# Fitting a minibinder to a surface of mixed charge

How do we cover a hydrophobic patch when acids, bases and exposed backbone lie right beside it? Burying nonpolar atoms usually pays, but every polar group stripped of water needs a new partner. That is the problem posed by our target, a catechol 2,3-dioxygenase-like lactoylglutathione lyase family enzyme.

Here is the target: MIDHLDHLVLTTADEAACIDFYTRVLGMRLESFGAGRSAFVFGAQKINLHVRGREFEPKAHLPVPGALDLCFIASVPLEDFIRHAEACGQRIIEGPVLRTGAAFRIRSVYLRDPDLNLIEVSERAEA

And here is our starting minibinder: RLRESELPIFERPQLKTYRANGRSLRRMARAPGDDEVSRRRRAMGRRLLAKNGREYAALAAKLQ

The predicted pose of the binder on its target:
């Protein structure tokens, strides 16, 4: 019945910092729509953005900034992402390490976004 | 100067992303409304557009 995840919602306490991170550090495309709504587009998926205290209804029961733990597959070699992220002032808090992805084994690094959500960025690993 | 085909593969897609995001941020910076929320959102759009533009220019200079 369910085929795939189409999108998710990120609730942020700091809209400007969030937009900067997801566009500049992660290389996603910003999409602006409606009256003040934003989304981050990557591949065939997106993240819709809510601002804490100004969420659109219907919304998550507990839309807490920092509650997410997300894994993205990079479209570039992991070392290129690491160099880019560090040049943007980000700290890699763990990795590279091997993990089990949904479709294949992955090599991952971890960082925090502005709301302290856990962000894993990975490349396919051959085993 | 480097031709676009000579840029690292990551940097070429990022150049396109900077251009697309520049268009979106300009729209945000020009959005209508006279209330405080609208003014704050336009100011946010201007700050982020300036940052995006500086990084675009730095990347584009590698094409020289």
């Amino acid at each position: 019945m369910i085929d795939h995840l189409d999108h998710l919602v990120l609730t942020t306490a700091d809209e400007a910092a969030c937009i900067d991170f997801y566009t500049r550090v992660l290389g996603m495309r910003l999409e602006s729509f409606g009256a003040g709504r934003s989304a981050f587009v990557f591949g065939a998926q997106k993240i819709n953005l809510h601002v804490r205290g100004r969420e659109f209804e219907p919304k998550a029961h507990l839309p807490v900034p920092g509650a997410l733990d997300l894994c993205f597959i990079a479209s570039v070699p992991l070392e290129d992402f690491i160099r880019h992220a560090e040049a943007c002032g980000q700290r890699i808090i763990e990795g590279p390490v091997l993990r089990t992805g949904a479709a294949f084994r992955i090599r991952s690094v971890y960082l925090r976004d502005p709301d302290l959500n856990l962000i894993e960025v990975s490349e396919r690993a051959e085993a | 100067r480097l031709r676009e085909s000579e840029l690292p593969i990551f940097e070429r897609p990022q150049l396109k992303t900077y251009r697309a995001n520049g268009r979106s941020l300009r729209r945000m910076a020009r959005a209508p409304g006279d209330d405080e929320v609208s003014r704050r959102r336009r100011a946010m759009g201007r700050r982020l557009l300036a940052k995006n533009g500086r990084e675009y220019a730095a990347l584009a200079a590698k094409l020289q």

Every structure and binding effect here is a computed guess, presumably reasonable, but never measured.

At the start, N21, S24 and L25 on the binder's first helix meet the region around target L30. On its second helix, R41, M44, L48, K51 and E55 run along target E15 through R24. We compare each mutant with the parent sequence, meaning the best design so far.

## F10L and K51E

If the binder undergoes F10L and K51E, its complex is predicted to form far less readily. F10, on the first helix, has no steady contact to lose, but K51 forms a salt bridge with target D20. Glutamate may repel that acid, though the mutant has no reliable pose to check.

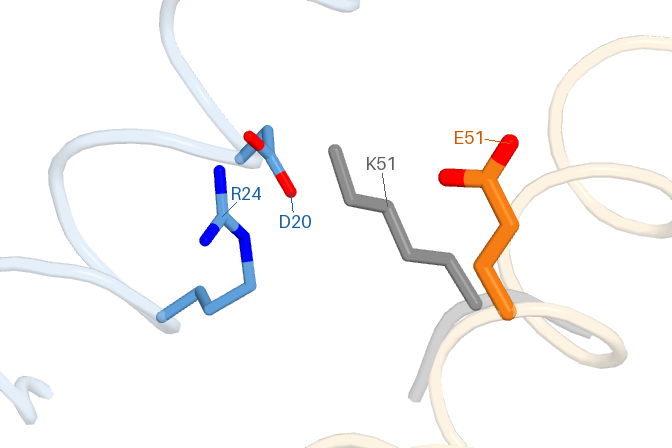
K51E overlaid on the parent pose, with the old side chain gray, the new one orange, and target D20 and R24 blue. The close-ups each come from a single predicted structure, whose polar contacts are dashed; the text goes by what most predictions agree on, which may be fewer bonds.

## P13K and E55D

P13K with E55D likely favors complex formation, and strongly. On the first helix, lysine reaches target V76 where proline had no steady partner. Nearby, binder F10 gains target D80, and binder Q14 hydrogen-bonds to target H84. Binder L48 also gains target D20. D55 still touches target R24, without the salt bridge. Removing proline may help the helix settle, but we cannot separate the replacements. Both enter the parent sequence.

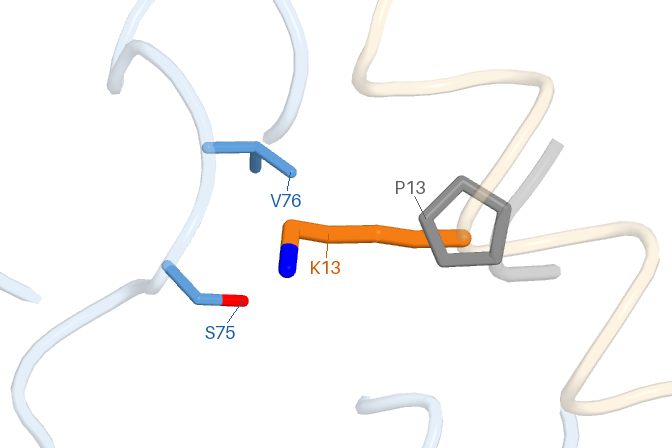
P13K beside target S75 and V76.

## A20M and L48K

A quick look at A20M with L48K: it seems to hurt predicted binding badly. Position 20, on the first helix, touches target R29 either way. K48 keeps target I19 and hydrogen-bonds to the A16 backbone, but both it and binder K51 lose target D20. Perhaps a second lysine disturbs the existing salt bridge.

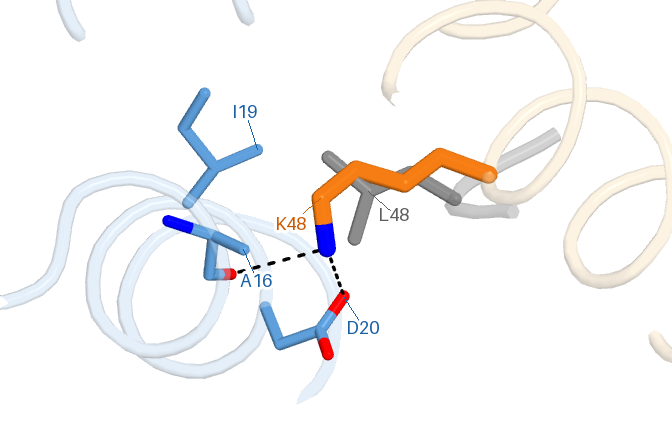
L48K with target A16, I19 and D20.

## F10K and M28Y

When introduced into this binder, F10K and M28Y impair modelled binding. F10 lies against target V76, D80 and H84; lysine loses H84, possibly for want of a broad nonpolar face. Further along that helix, Y28 turns glancing contacts into packing against target L30 and a hydrogen bond to S38, yet the pair still falls short.

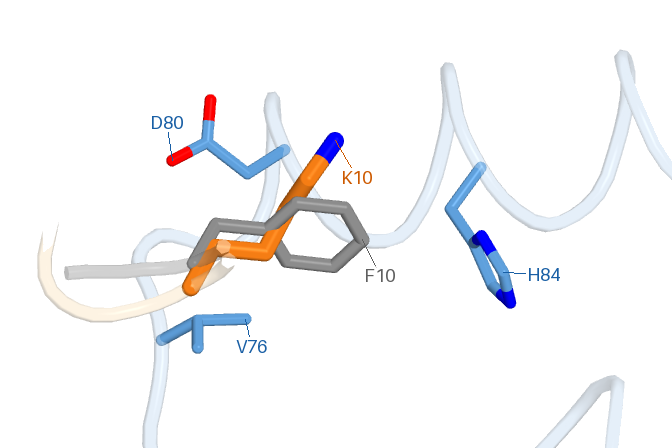
F10K with target V76, D80 and H84.

## D35S and D55L

We try D35S and D55L; binding holds about steady, per the model. Binder position 35, in a loop, has no lasting contact before or after. L55 rests against target R24 as aspartate does, suggesting that negative charge is dispensable here. We keep the parent sequence.

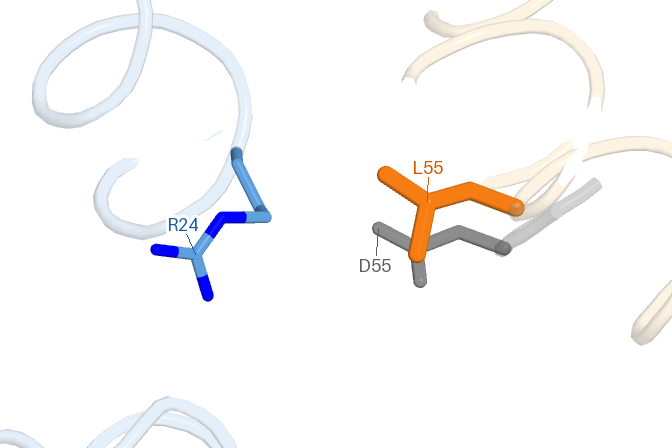
D55L beside target R24.

## R41G, K51Q and D55E

If R41G, K51Q and D55E are tested, we expect the mutant to come out behind the parent sequence. Glycine erases R41's salt bridge to target E15 and its hydrogen bonds to S32, S38 and the G36 backbone. Q51 loses target D20. E55 restores the bridge to target R24, apparently too little compensation.

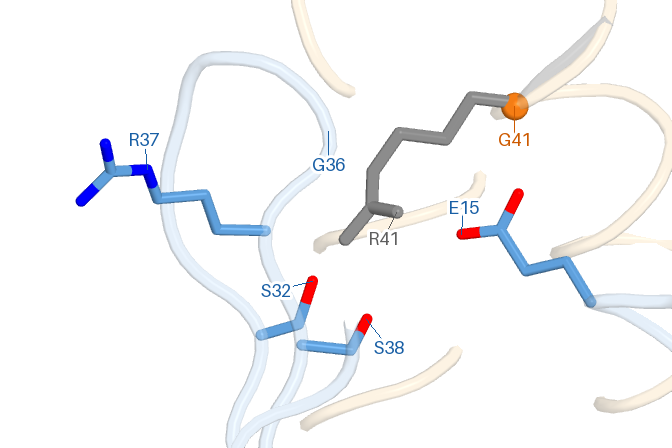
R41G with target E15, S32, G36 and S38.

## I9Q, F10L and R41Q

With I9Q, F10L and R41Q, the complex is expected to form far less readily. Position 9, on the first helix, stays unengaged, and L10 loses target H84. Q41 only grazes the site around target E15, probably lacking the reach and charge of arginine.

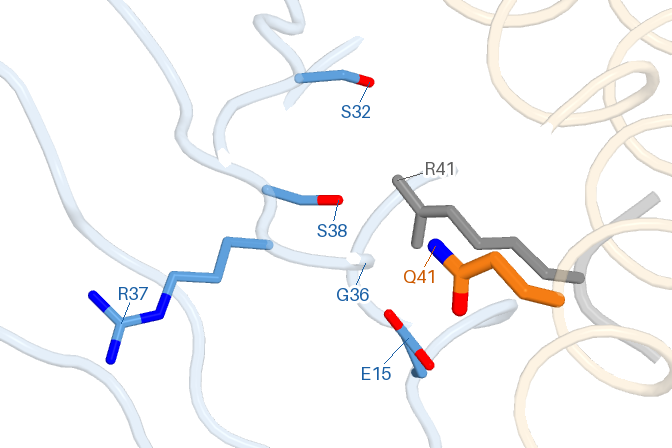
R41Q with target E15, S32, G36 and S38.

## N21V and L48D

N21V with L48D likely disfavors complex formation severely, and no dependable pose emerges. We can only reason from the parent: valine's side chain cannot replace asparagine's hydrogen bonding to the backbone of target M28 and L30, and D48 would put an acid against target I19 and D20.

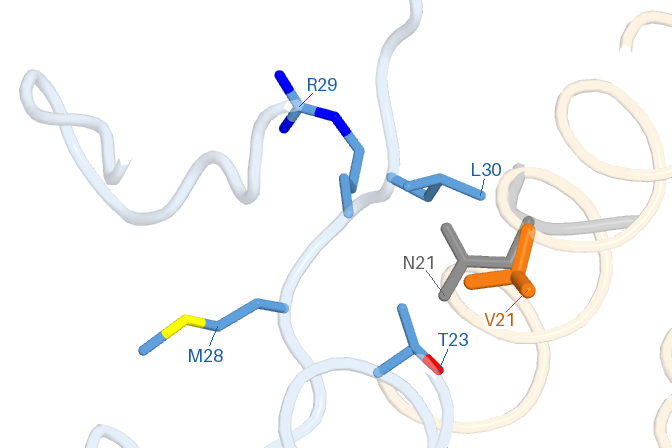
N21V overlaid on the parent pose, near target T23, M28 and L30.

## Q14N, L25R and M44G

A quick pass on Q14N, L25R and M44G: predicted binding seems to suffer greatly, leaving the binder's placement uncertain. N14 shortens the reach toward target H84, R25 brings charge to target L30, and G44 removes the side chain covering target E15, A16 and I19. Any of these could contribute.

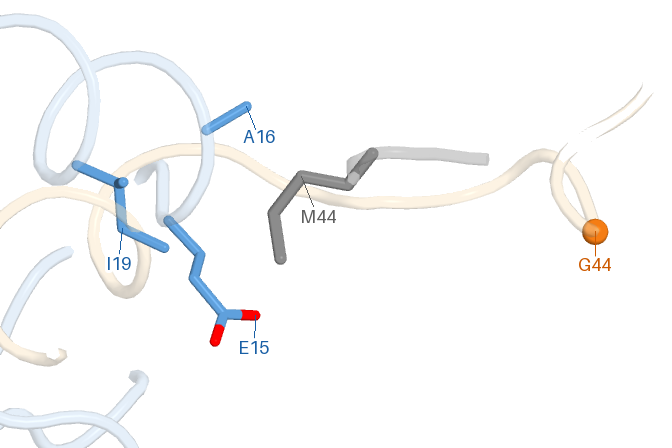
M44G overlaid on the parent pose, near target E15, A16 and I19.

## I9W and L48E

Introduced together, I9W and L48E sharply impair predicted binding. Tryptophan gains target V76, but E48 gives up leucine's packing on target I19 and D20 and sits near D20's like charge. Lost packing and repulsion plausibly outweigh the new contact.

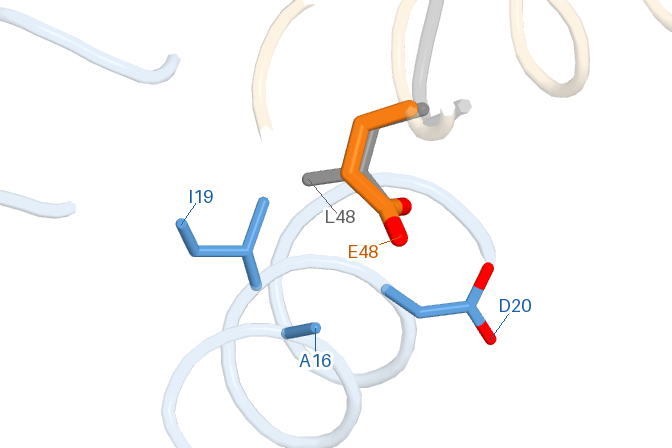
L48E with target A16, I19 and D20.

## A20G, R47F and K51G

We try A20G, R47F and K51G; binding drops steeply, per the model, with no trustworthy pose. The glycines remove side chains that meet target R29, D20 and R24, and may loosen both helices. R47, on the second helix, only brushes target A16, so phenylalanine's part is unclear.

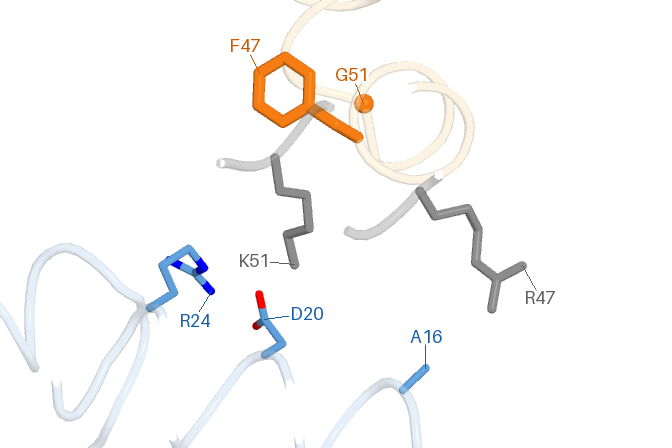
K51G and R47F overlaid on the parent pose, near target A16, D20 and R24.

## F10Y and K51M

If tested, F10Y with K51M is expected to trail the parent sequence. Tyrosine adds just a hydroxyl, yet loses target H84. Methionine keeps lysine's packing against target R24 but cannot form the salt bridge with D20. Either loss might explain the result.

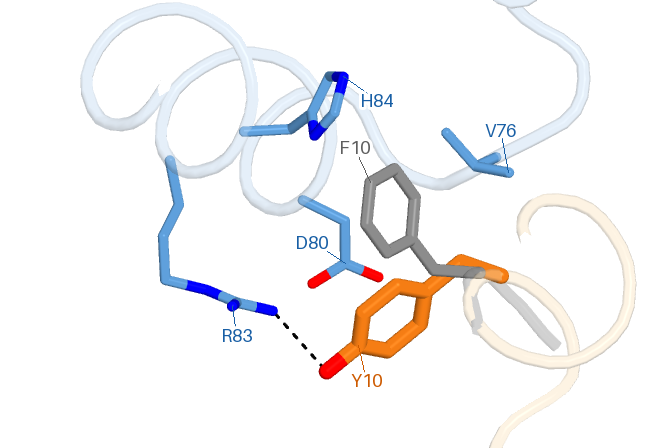
F10Y with target V76, D80, R83 and H84.

## L25I, R41N and M44Y

If the binder takes L25I, R41N and M44Y, the complex is predicted to form much less readily, and its geometry is unresolved. Asparagine cannot supply the salt bridge to target E15. Isoleucine and tyrosine change the shapes presented to target L30 and I19, and may fit poorly.

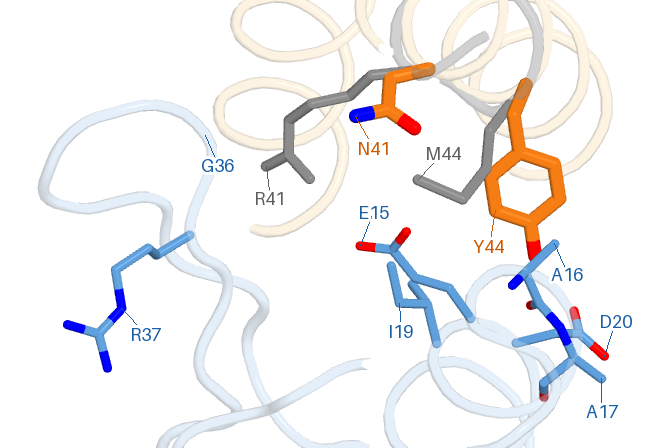
R41N and M44Y overlaid on the parent pose, near target E15, A16, I19 and G36.

## Q14G and R41N

Q14G with R41N likely works strongly against complex formation. G14 loses the hydrogen bond to target H84, and N41 retains only a faint touch on target G36 from arginine's whole network. Both helices give up polar contacts, which may explain the size of the drop.

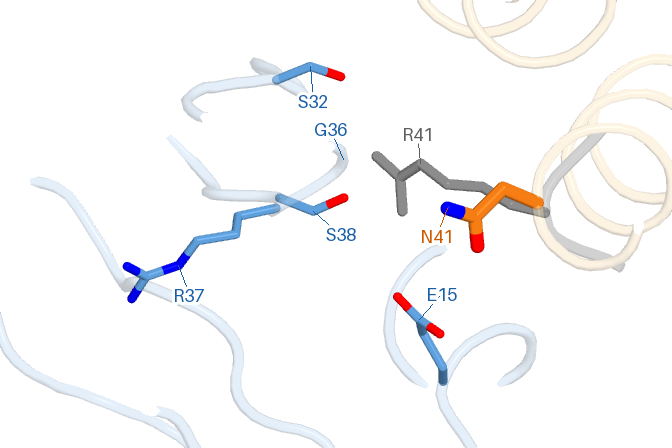
R41N with target E15, S32, G36 and S38.

## F10V, Q14T and S24M

Briefly, F10V, Q14T and S24M seem to hurt computed binding badly. V10 keeps phenylalanine's partners, T14 touches target H84, and M24 spreads across target L30, E31 and S32. But the hydrogen bonds from binder positions 14 and 24 disappear, as does K51's bridge to target D20. Extra packing appears a poor exchange.

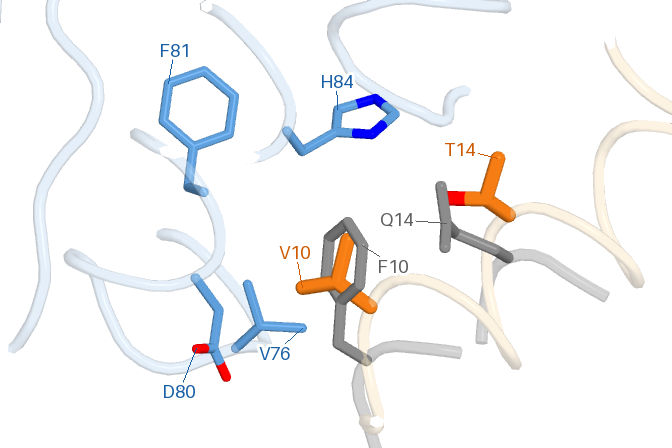
F10V and Q14T with target V76, D80, F81 and H84.

## I9L, G45A and K51R

When introduced into this binder, I9L, G45A and K51R improve predicted binding. L9 now brushes target S75. A45, like glycine, has no steady contact, but may stabilize the second helix. R51 preserves the bridge to target D20 and the packing on R24, while binder V37 gains target R54. No single replacement can claim the credit; all three join the parent sequence.

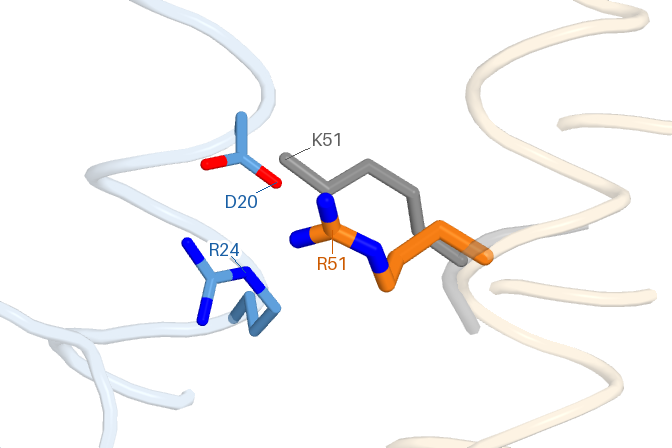
K51R with target D20 and R24.

## F10Y, M44V and L48A

We try F10Y, M44V and L48A; modelled binding falls sharply. Y10 again loses target H84. V44 keeps only target A16, and A48 scarcely reaches target I19. The smaller side chains probably leave that hydrophobic residue poorly covered.

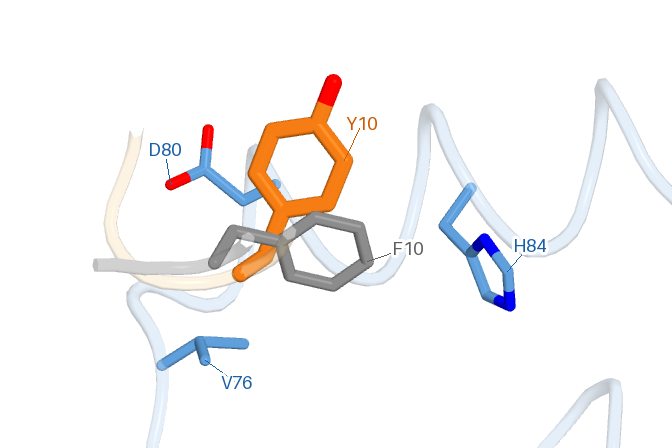
F10Y with target V76, D80 and H84.

## S24A and G53E

If S24A and G53E are tested, we expect them to come out about level with the parent sequence. A24 still touches target L30 without serine's hydrogen bond to its backbone, so that bond looks dispensable. Position 53, on the second helix, stays out of steady contact. Neither replacement is kept.

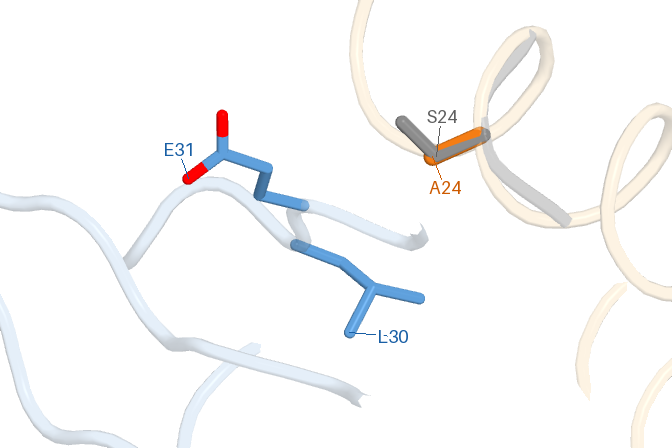
S24A beside target L30 and E31.

## The design with I9L, P13K, G45A, K51R and E55D

Our best design, predicted to bind far better than the start, is: RLRESELPLFERKQLKTYRANGRSLRRMARAPGDDEVSRRRRAMARRLLARNGRDYAALAAKLQ

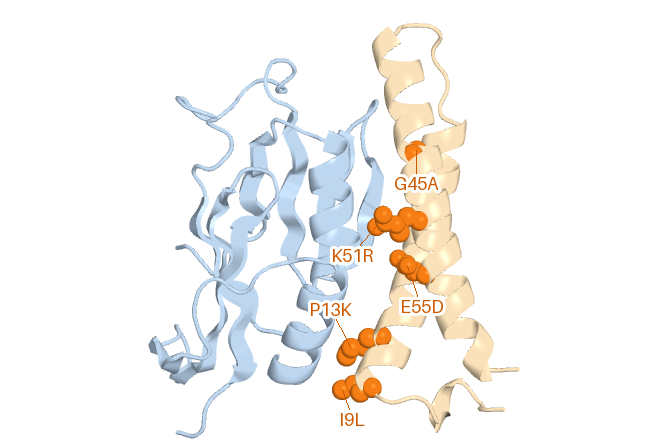
The final complex, with the target pale blue, the binder pale orange and the side chains changed from the start as orange spheres.

So what does this target want? On the binder's second helix, the predictions favor substantial hydrophobic side chains flanked by positive charges. M44 and L48 cover target I19, arginine at 41 reaches target E15, G36 and S38, and arginine or lysine at 51 pairs with target D20.

On the first helix, they favor phenylalanine at 10 against target V76, D80 and H84, lysine in place of proline at 13, asparagine at 21 to bond with the target's backbone, and leucine at 25 against target L30. Binder position 24 appears to accept serine or alanine, and 55 need not be acidic.

Because the replacements come in groups, these preferences remain inferences. Still, the predictions steer us away from charge at binder position 48, from shrinking 44 and 48, from losing the positive charge at 41 or 51, and from glycine where a helical side chain meets the target.